User: The target is the cadherin domain of human protocadherin alpha-9.

Target sequence: QLHYSVPEEAEHGTFVGRIAQDLGLELAELVPRLFQLDSKGRGDLLEVNLQNGILFVNSRIDREELCGRSAECSIHLEVIVDRPLQVFHVDVEVKDINDNPPVF

Starting binder: GPPGGELSDEEFLRLHEKEAEKMSPEEIERYLKMLERQIDKNSPNSQNHRLLKAAYARVEKILERKKRESGLSQ

Expert: Nothing here is measured: all structures and effects on binding are a model's predictions.

User: What does Phe12Ile/Leu15Asn do, in the binder's first helix?

Expert: It is expected to hurt badly. In the starting design, which is our baseline, binder Phe12 packs against target Val31, Leu50 and Gln51, and binder Leu15 against target Ala28 and Val31. The mutant has no reliable placement on the target. A smaller side chain paired with a polar one probably covers this largely hydrophobic patch poorly.

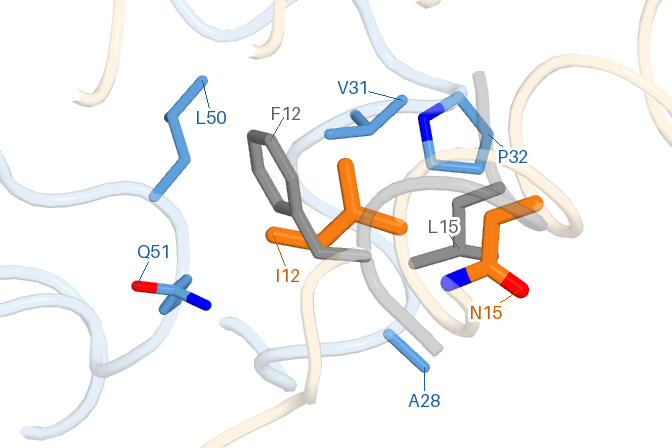
Binder changes Phe12Ile/Leu15Asn near target Ala28, Val31, Pro32, Leu50 and Gln51, with old side chains gray, new ones orange and target residues blue. These views use one predicted model apiece and draw its polar contacts as dashes; the description keeps to bonds found in a majority of the models.

User: And Phe12Thr/Leu15Ile, at the same positions?

Expert: This pair is also expected to hurt badly, and no convincing complex emerges. Isoleucine keeps binder position 15 hydrophobic, but threonine offers far less surface than phenylalanine. Both also branch close to the backbone, which suits helices less well. Their separate effects are unknown.

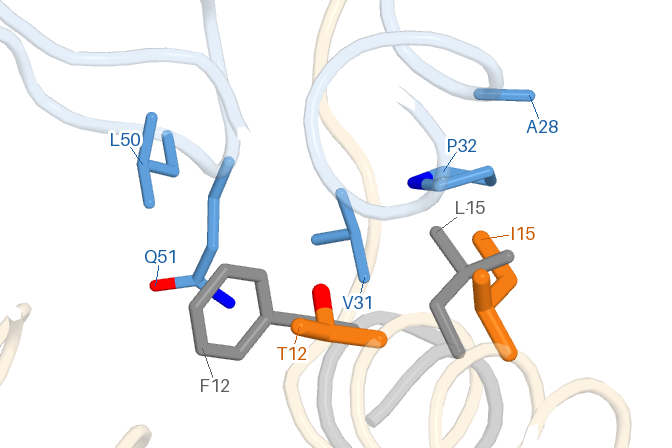
Binder changes Phe12Thr/Leu15Ile near target Ala28, Val31, Pro32, Leu50 and Gln51.

User: What about Glu69Gln, in the third helix?

Expert: It is expected to make no real difference. Neither side chain at binder position 69 keeps contact with the target, which probably explains why the charge is dispensable. The baseline stays.

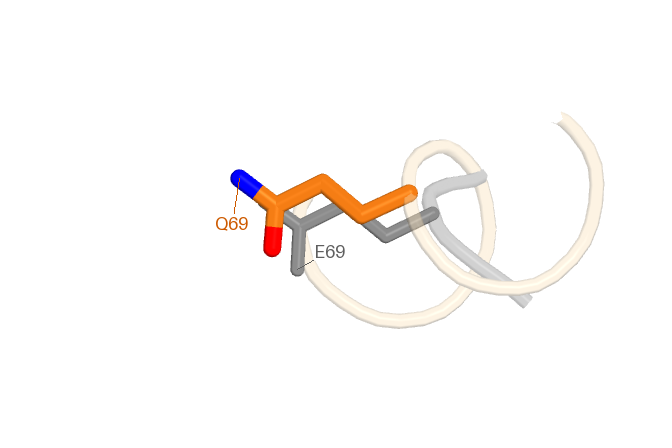
Binder change Glu69Gln, with no target residue near enough to draw.

User: How does Leu7Thr fare, in the loop before the first helix?

Expert: Expect it to hurt severely. Binder Leu7 rests against target Leu27 and Gln51, while its backbone hydrogen-bonds to both the backbone and side chain of that glutamine. With threonine, the binder's position becomes uncertain. Leucine's longer hydrophobic side chain may be what holds the loop in place for those bonds.

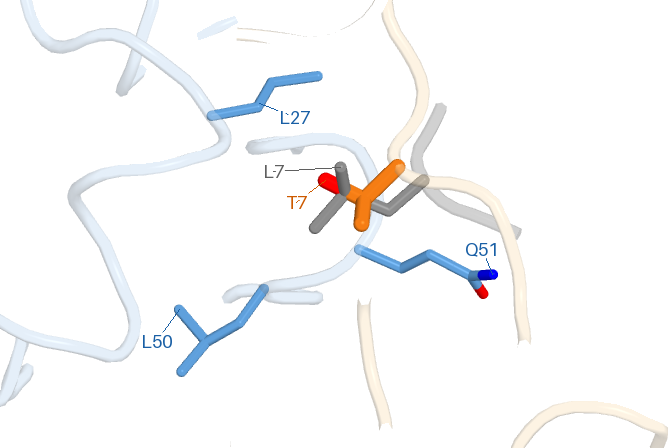
Binder change Leu7Thr near target Leu27, Leu50 and Gln51.

User: What happens with Leu15Tyr?

Expert: It is expected to hurt. Binder Tyr15 keeps the contact with target Ala28 but loses Val31, and the binder shifts. Binder Met34 gains packing on target Val31 and Leu34, and binder Asn48 bonds to the target's Leu50 backbone. However, binder Phe12 leaves target Gln51, and binder Glu19 loses target Pro32 and its salt bridge with Arg83. The ring may be too bulky here.

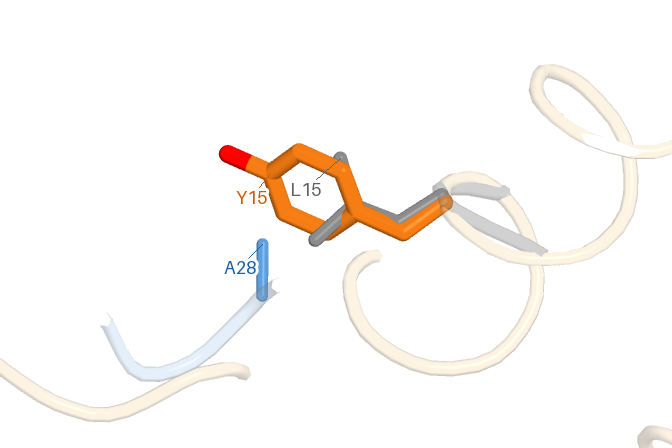
Binder change Leu15Tyr near target Ala28, with the old binder overlaid on the new pose.

User: And Gln38Leu/Leu51Tyr, in the second and third helices?

Expert: Together they are expected to hurt greatly. Binder Gln38 only grazes target Phe35, while binder Leu51 packs against target Gln51. The mutant cannot be placed with confidence. Tyrosine might crowd the target's glutamine, but the change at 38 could also be responsible.

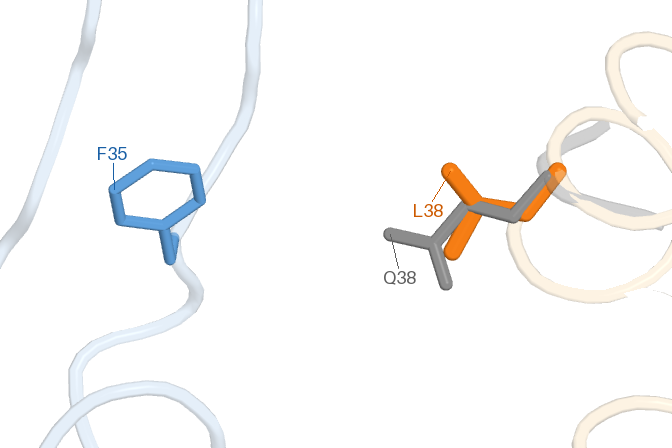
Binder change Gln38Leu near target Phe35, with the mutant overlaid on the earlier design's pose.

User: What does Glu19Tyr do, in the first helix?

Expert: It is expected to hurt a great deal. Binder Glu19 packs on target Pro32 and forms a salt bridge with Arg83. Tyrosine packs on both, hydrogen-bonding to the proline's backbone and to the arginine, but has no negative charge. Binder Leu15 also loses target Val31, and binder Lys41 its backbone hydrogen bond to target Asn58. The new contacts apparently cannot make up for the charge pair and these other losses.

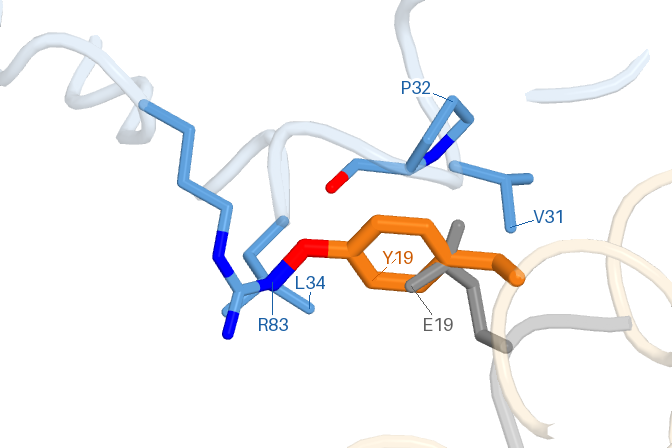
Binder change Glu19Tyr near target Val31, Pro32, Leu34 and Arg83.

User: How about Leu51Val?

Expert: This change is expected to help, and the mutant becomes the baseline. Binder Val51 packs against target Gln51 just as leucine does, so the contacts do not explain the gain. A shorter hydrophobic side chain may simply fit more comfortably.

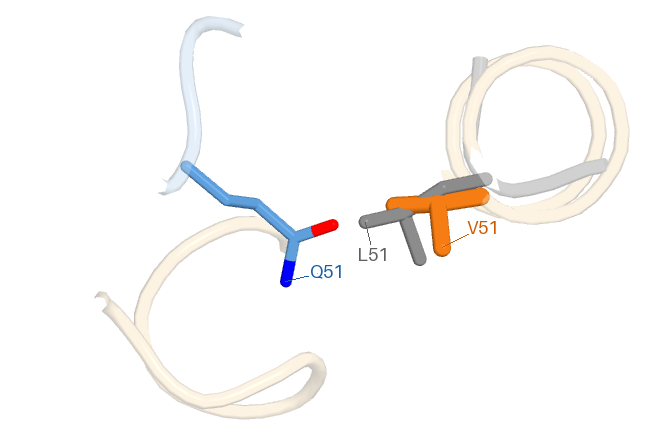
Binder change Leu51Val beside target Gln51.

User: What about Asp9Glu, in the first helix?

Expert: It is expected to be about neutral. Binder Asp9 hydrogen-bonds to target Gln51, whereas the longer glutamate only brushes it. Elsewhere, binder Ser43 gains hydrogen bonds with target Asn58, and binder Lys41 loses its packing on target Asp44. The aspartate's bond seems replaceable, though it stays in the baseline.

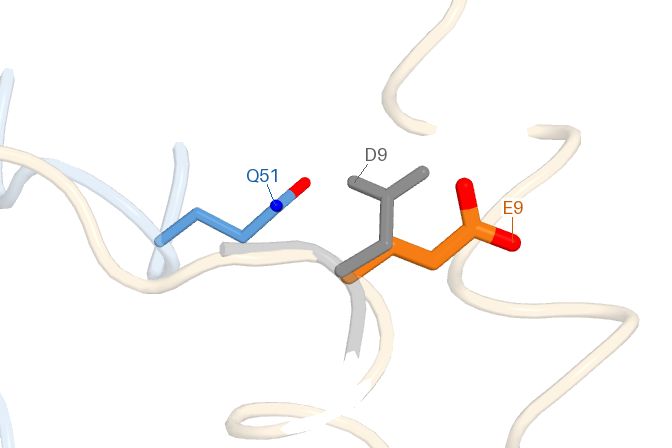
Binder change Asp9Glu beside target Gln51.

User: What does Leu15Tyr do now that the binder carries Val51?

Expert: Here it is expected to hurt badly. Binder Tyr15 packs on target Ala28 and Pro32 and hydrogen-bonds to the Ala28 backbone, but again gives up Val31. Binder Lys41 also loses target Asp44. Both tyrosine mutants suggest that leucine's fit against the target's valine is worth more than a bigger ring's contacts.

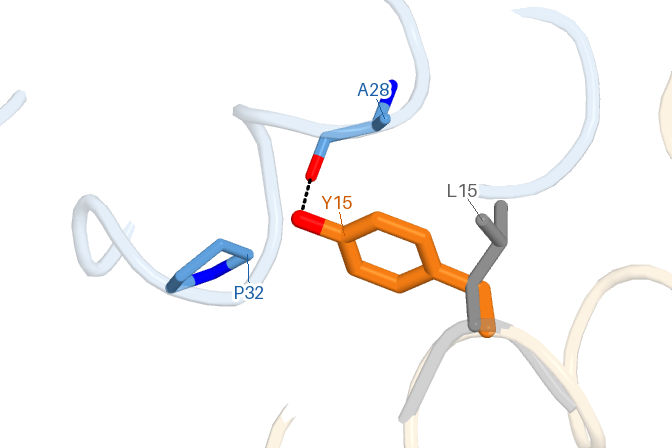
Binder change Leu15Tyr near target Ala28 and Pro32, with the old binder overlaid on the new pose.

User: And Glu6Ser/Phe12Asn?

Expert: The pair is expected to hurt heavily. Binder Glu6 packs on target Gln51 and Asn52, and serine keeps only Asn52. Binder Asn12 retains target Gln51 but loses Val31 and Leu50. New hydrogen bonds, from binder Ser8 and Gln47 to target Gln51 and from binder Gln38 to the target's Phe35 backbone, do not compensate. The lost hydrophobic packing is a likely cause, though neither change is seen alone.

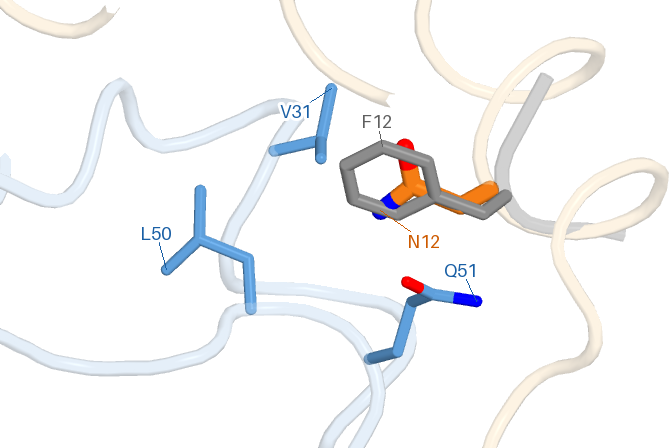
Binder change Phe12Asn near target Val31, Leu50 and Gln51.

User: What happens with Phe12Tyr/Asn42Asp?

Expert: That combination is expected to hurt. Binder Tyr12 keeps phenylalanine's partners, target Val31, Leu50 and Gln51. Binder position 42, in a loop, only skims target Phe56 and Asn58 with either side chain. Binder Val51 loses its packing on target Gln51. The added hydroxyl or the new negative charge could be at fault, and the contacts do not say which.

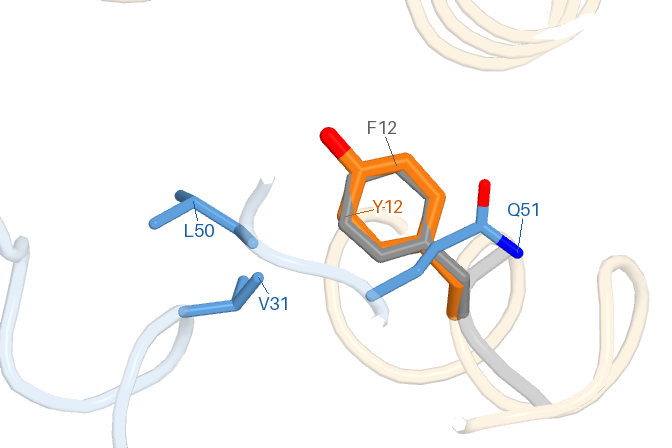
Binder change Phe12Tyr near target Val31, Leu50 and Gln51.

User: How does Pro3Ser fare, near the N-terminus?

Expert: Little change is expected, and the baseline stands. Binder Pro3 makes only glancing contact with target Gln21, and serine has no lasting partner. Binder Glu19 gains packing on target Val31, without evident benefit. Position 3 seems peripheral.

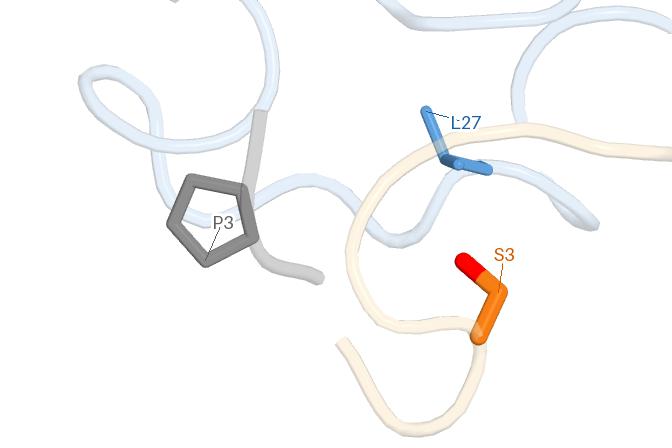
Binder change Pro3Ser near target Leu27, with the old binder overlaid on the new pose.

User: What about reversing a charge with Glu6Arg?

Expert: It is expected neither to help nor to hurt. Binder Arg6 packs on target Gln51 and Asn52, as glutamate does. Binder Glu19 gains target Val31, while binder Val51 loses target Gln51. Since both of position 6's partners are uncharged, the sign of its charge probably matters little. Glu6 stays in the baseline.

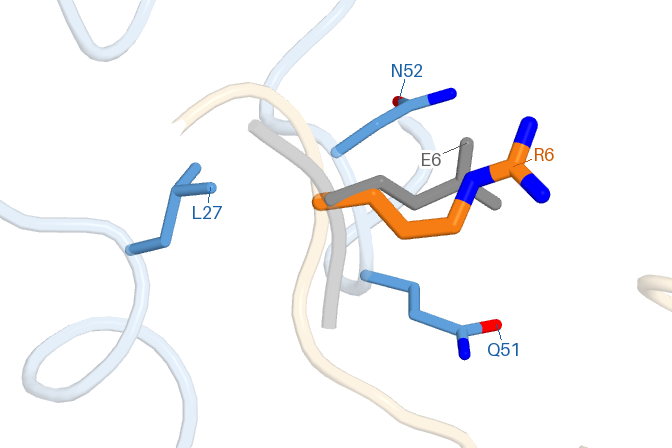
Binder change Glu6Arg near target Leu27, Gln51 and Asn52.

User: And Gly5Glu/Leu7Trp, in the same loop?

Expert: These are expected to hurt. Binder Trp7 preserves leucine's packing and backbone hydrogen bonds and also reaches target Ala28, while binder Glu5 stays on the fringe of target Leu27, Gln51 and Asn52. Binder Met34 and Gln38 gain contacts with target Leu34 and Phe35, respectively, and binder Lys41 loses target Asp44. The contacts give no clear cause. Tryptophan may be too large, or the loop may need glycine's flexibility.

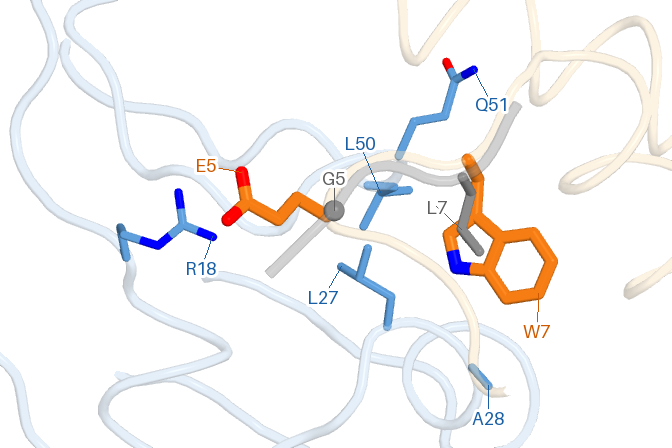
Binder changes Gly5Glu/Leu7Trp near target Arg18, Leu27, Ala28, Leu50 and Gln51.

User: What does Glu6His/Phe12Leu do?

Expert: Expect it to hurt. Binder His6 only brushes the target where glutamate packs on Gln51 and Asn52. Binder Leu12 holds target Leu50 and Gln51 but no longer reaches Val31, and binder Lys41 loses target Asp44. Leucine may be too small to span the patch, though the histidine could share the blame.

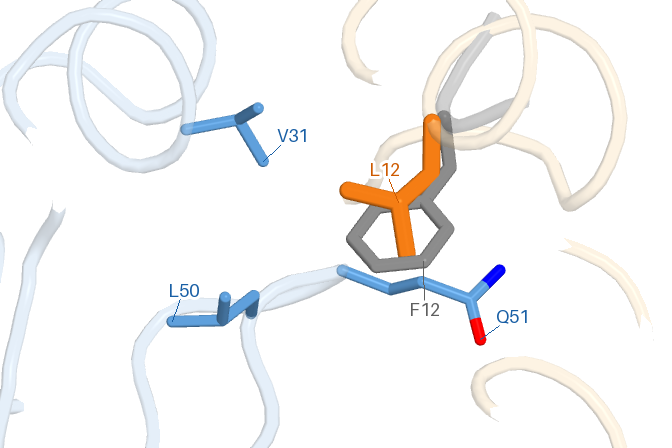
Binder change Phe12Leu near target Val31, Leu50 and Gln51.

User: How about Pro2Gln/Glu6Phe?

Expert: The pair is expected to help, and both changes enter the baseline. Binder position 2 trades a faint touch on target Arg18 for one on Leu27. Binder Phe6 packs on target Asn52 and no longer on Gln51.

The binder also shifts. Its Lys41 loses packing on target Asp44 and Glu47 and its backbone bond to Asn58. In its third helix, Gln47 now hydrogen-bonds to target Gln51, and Asn48 to the backbone of target Val48 and Leu50. This new seating may explain the gain, but neither change can be credited alone.

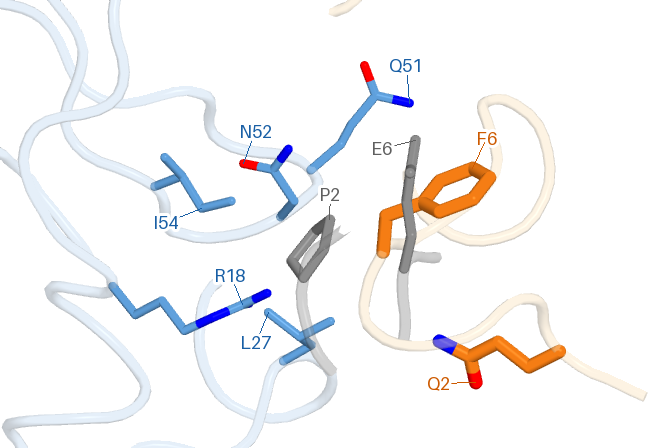
Binder changes Pro2Gln/Glu6Phe near target Arg18, Leu27, Gln51, Asn52 and Ile54.

User: What happens with Gln47Leu?

Expert: It is expected to hurt sharply. Binder Gln47 hydrogen-bonds to target Gln51, while leucine has no polar group for that and keeps no stable contact with the target. This suggests that the bond matters in the shifted arrangement.

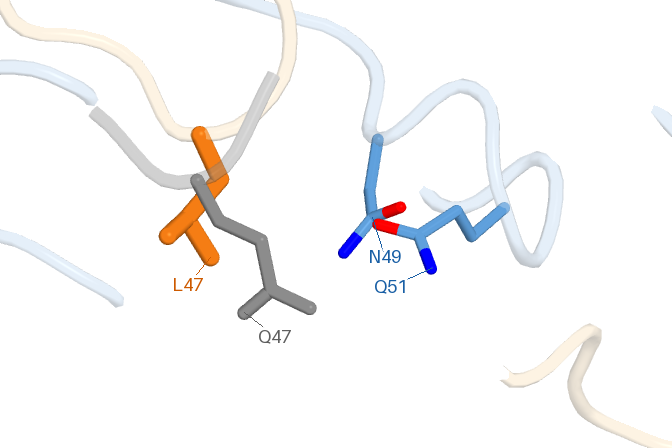
Binder change Gln47Leu near target Asn49 and Gln51.

User: And Leu7Asn?

Expert: It is expected to hurt severely. Where binder Leu7 packs on target Leu27 and Gln51 and bonds to the glutamine through its backbone, asparagine leaves no trustworthy model of the complex. It is close to leucine in size but polar, so, as with threonine, the loss of hydrophobic packing probably unseats the loop.

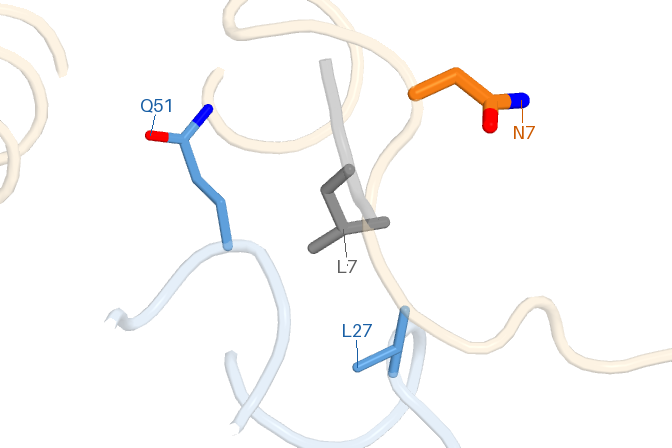
Binder change Leu7Asn near target Leu27 and Gln51, with the mutant overlaid on the earlier design's pose.

User: Which design comes out best overall?

Expert: The one carrying Pro2Gln/Glu6Phe/Leu51Val. It is predicted to bind far better than the starting design, with a confidently modelled interface.

Final binder: GQPGGFLSDEEFLRLHEKEAEKMSPEEIERYLKMLERQIDKNSPNSQNHRVLKAAYARVEKILERKKRESGLSQ

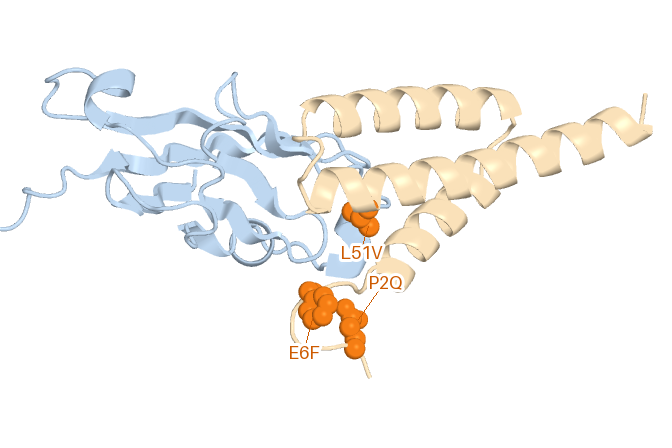
The whole final complex, with the target pale blue, the binder pale orange and side chains that differ from the start as orange spheres.

User: What does this target want from a binder?

Expert: The predictions favor hydrophobic cover for target Leu27, Val31 and Leu50, supplied by binder Leu7, Phe12 and Leu15, with binder His16 also on Val31 and binder Leu52 on Leu50. Every mutant that replaces Leu7, Phe12 or Leu15 fares worse, although Phe12 is only ever changed alongside another residue.

They also favor surrounding target Gln51 with hydrogen bonds from the binder's Leu7 backbone, Gln47 and, less critically, Asp9, plus a compact valine at binder position 51. Binder Asn48 bonds to target Glu47 and the nearby backbone, and an acidic binder Glu19 pairs with target Arg83. Binder Phe6 on target Asn52 is favored together with Gln2, while binder positions 3 and 69 tolerate the changes tried.

The predictions argue against small or polar side chains at binder position 7, tyrosine at 15 or 19, and leucine at 47. Extra contacts seem a poor trade when they cost the hydrophobic packing or the salt bridge.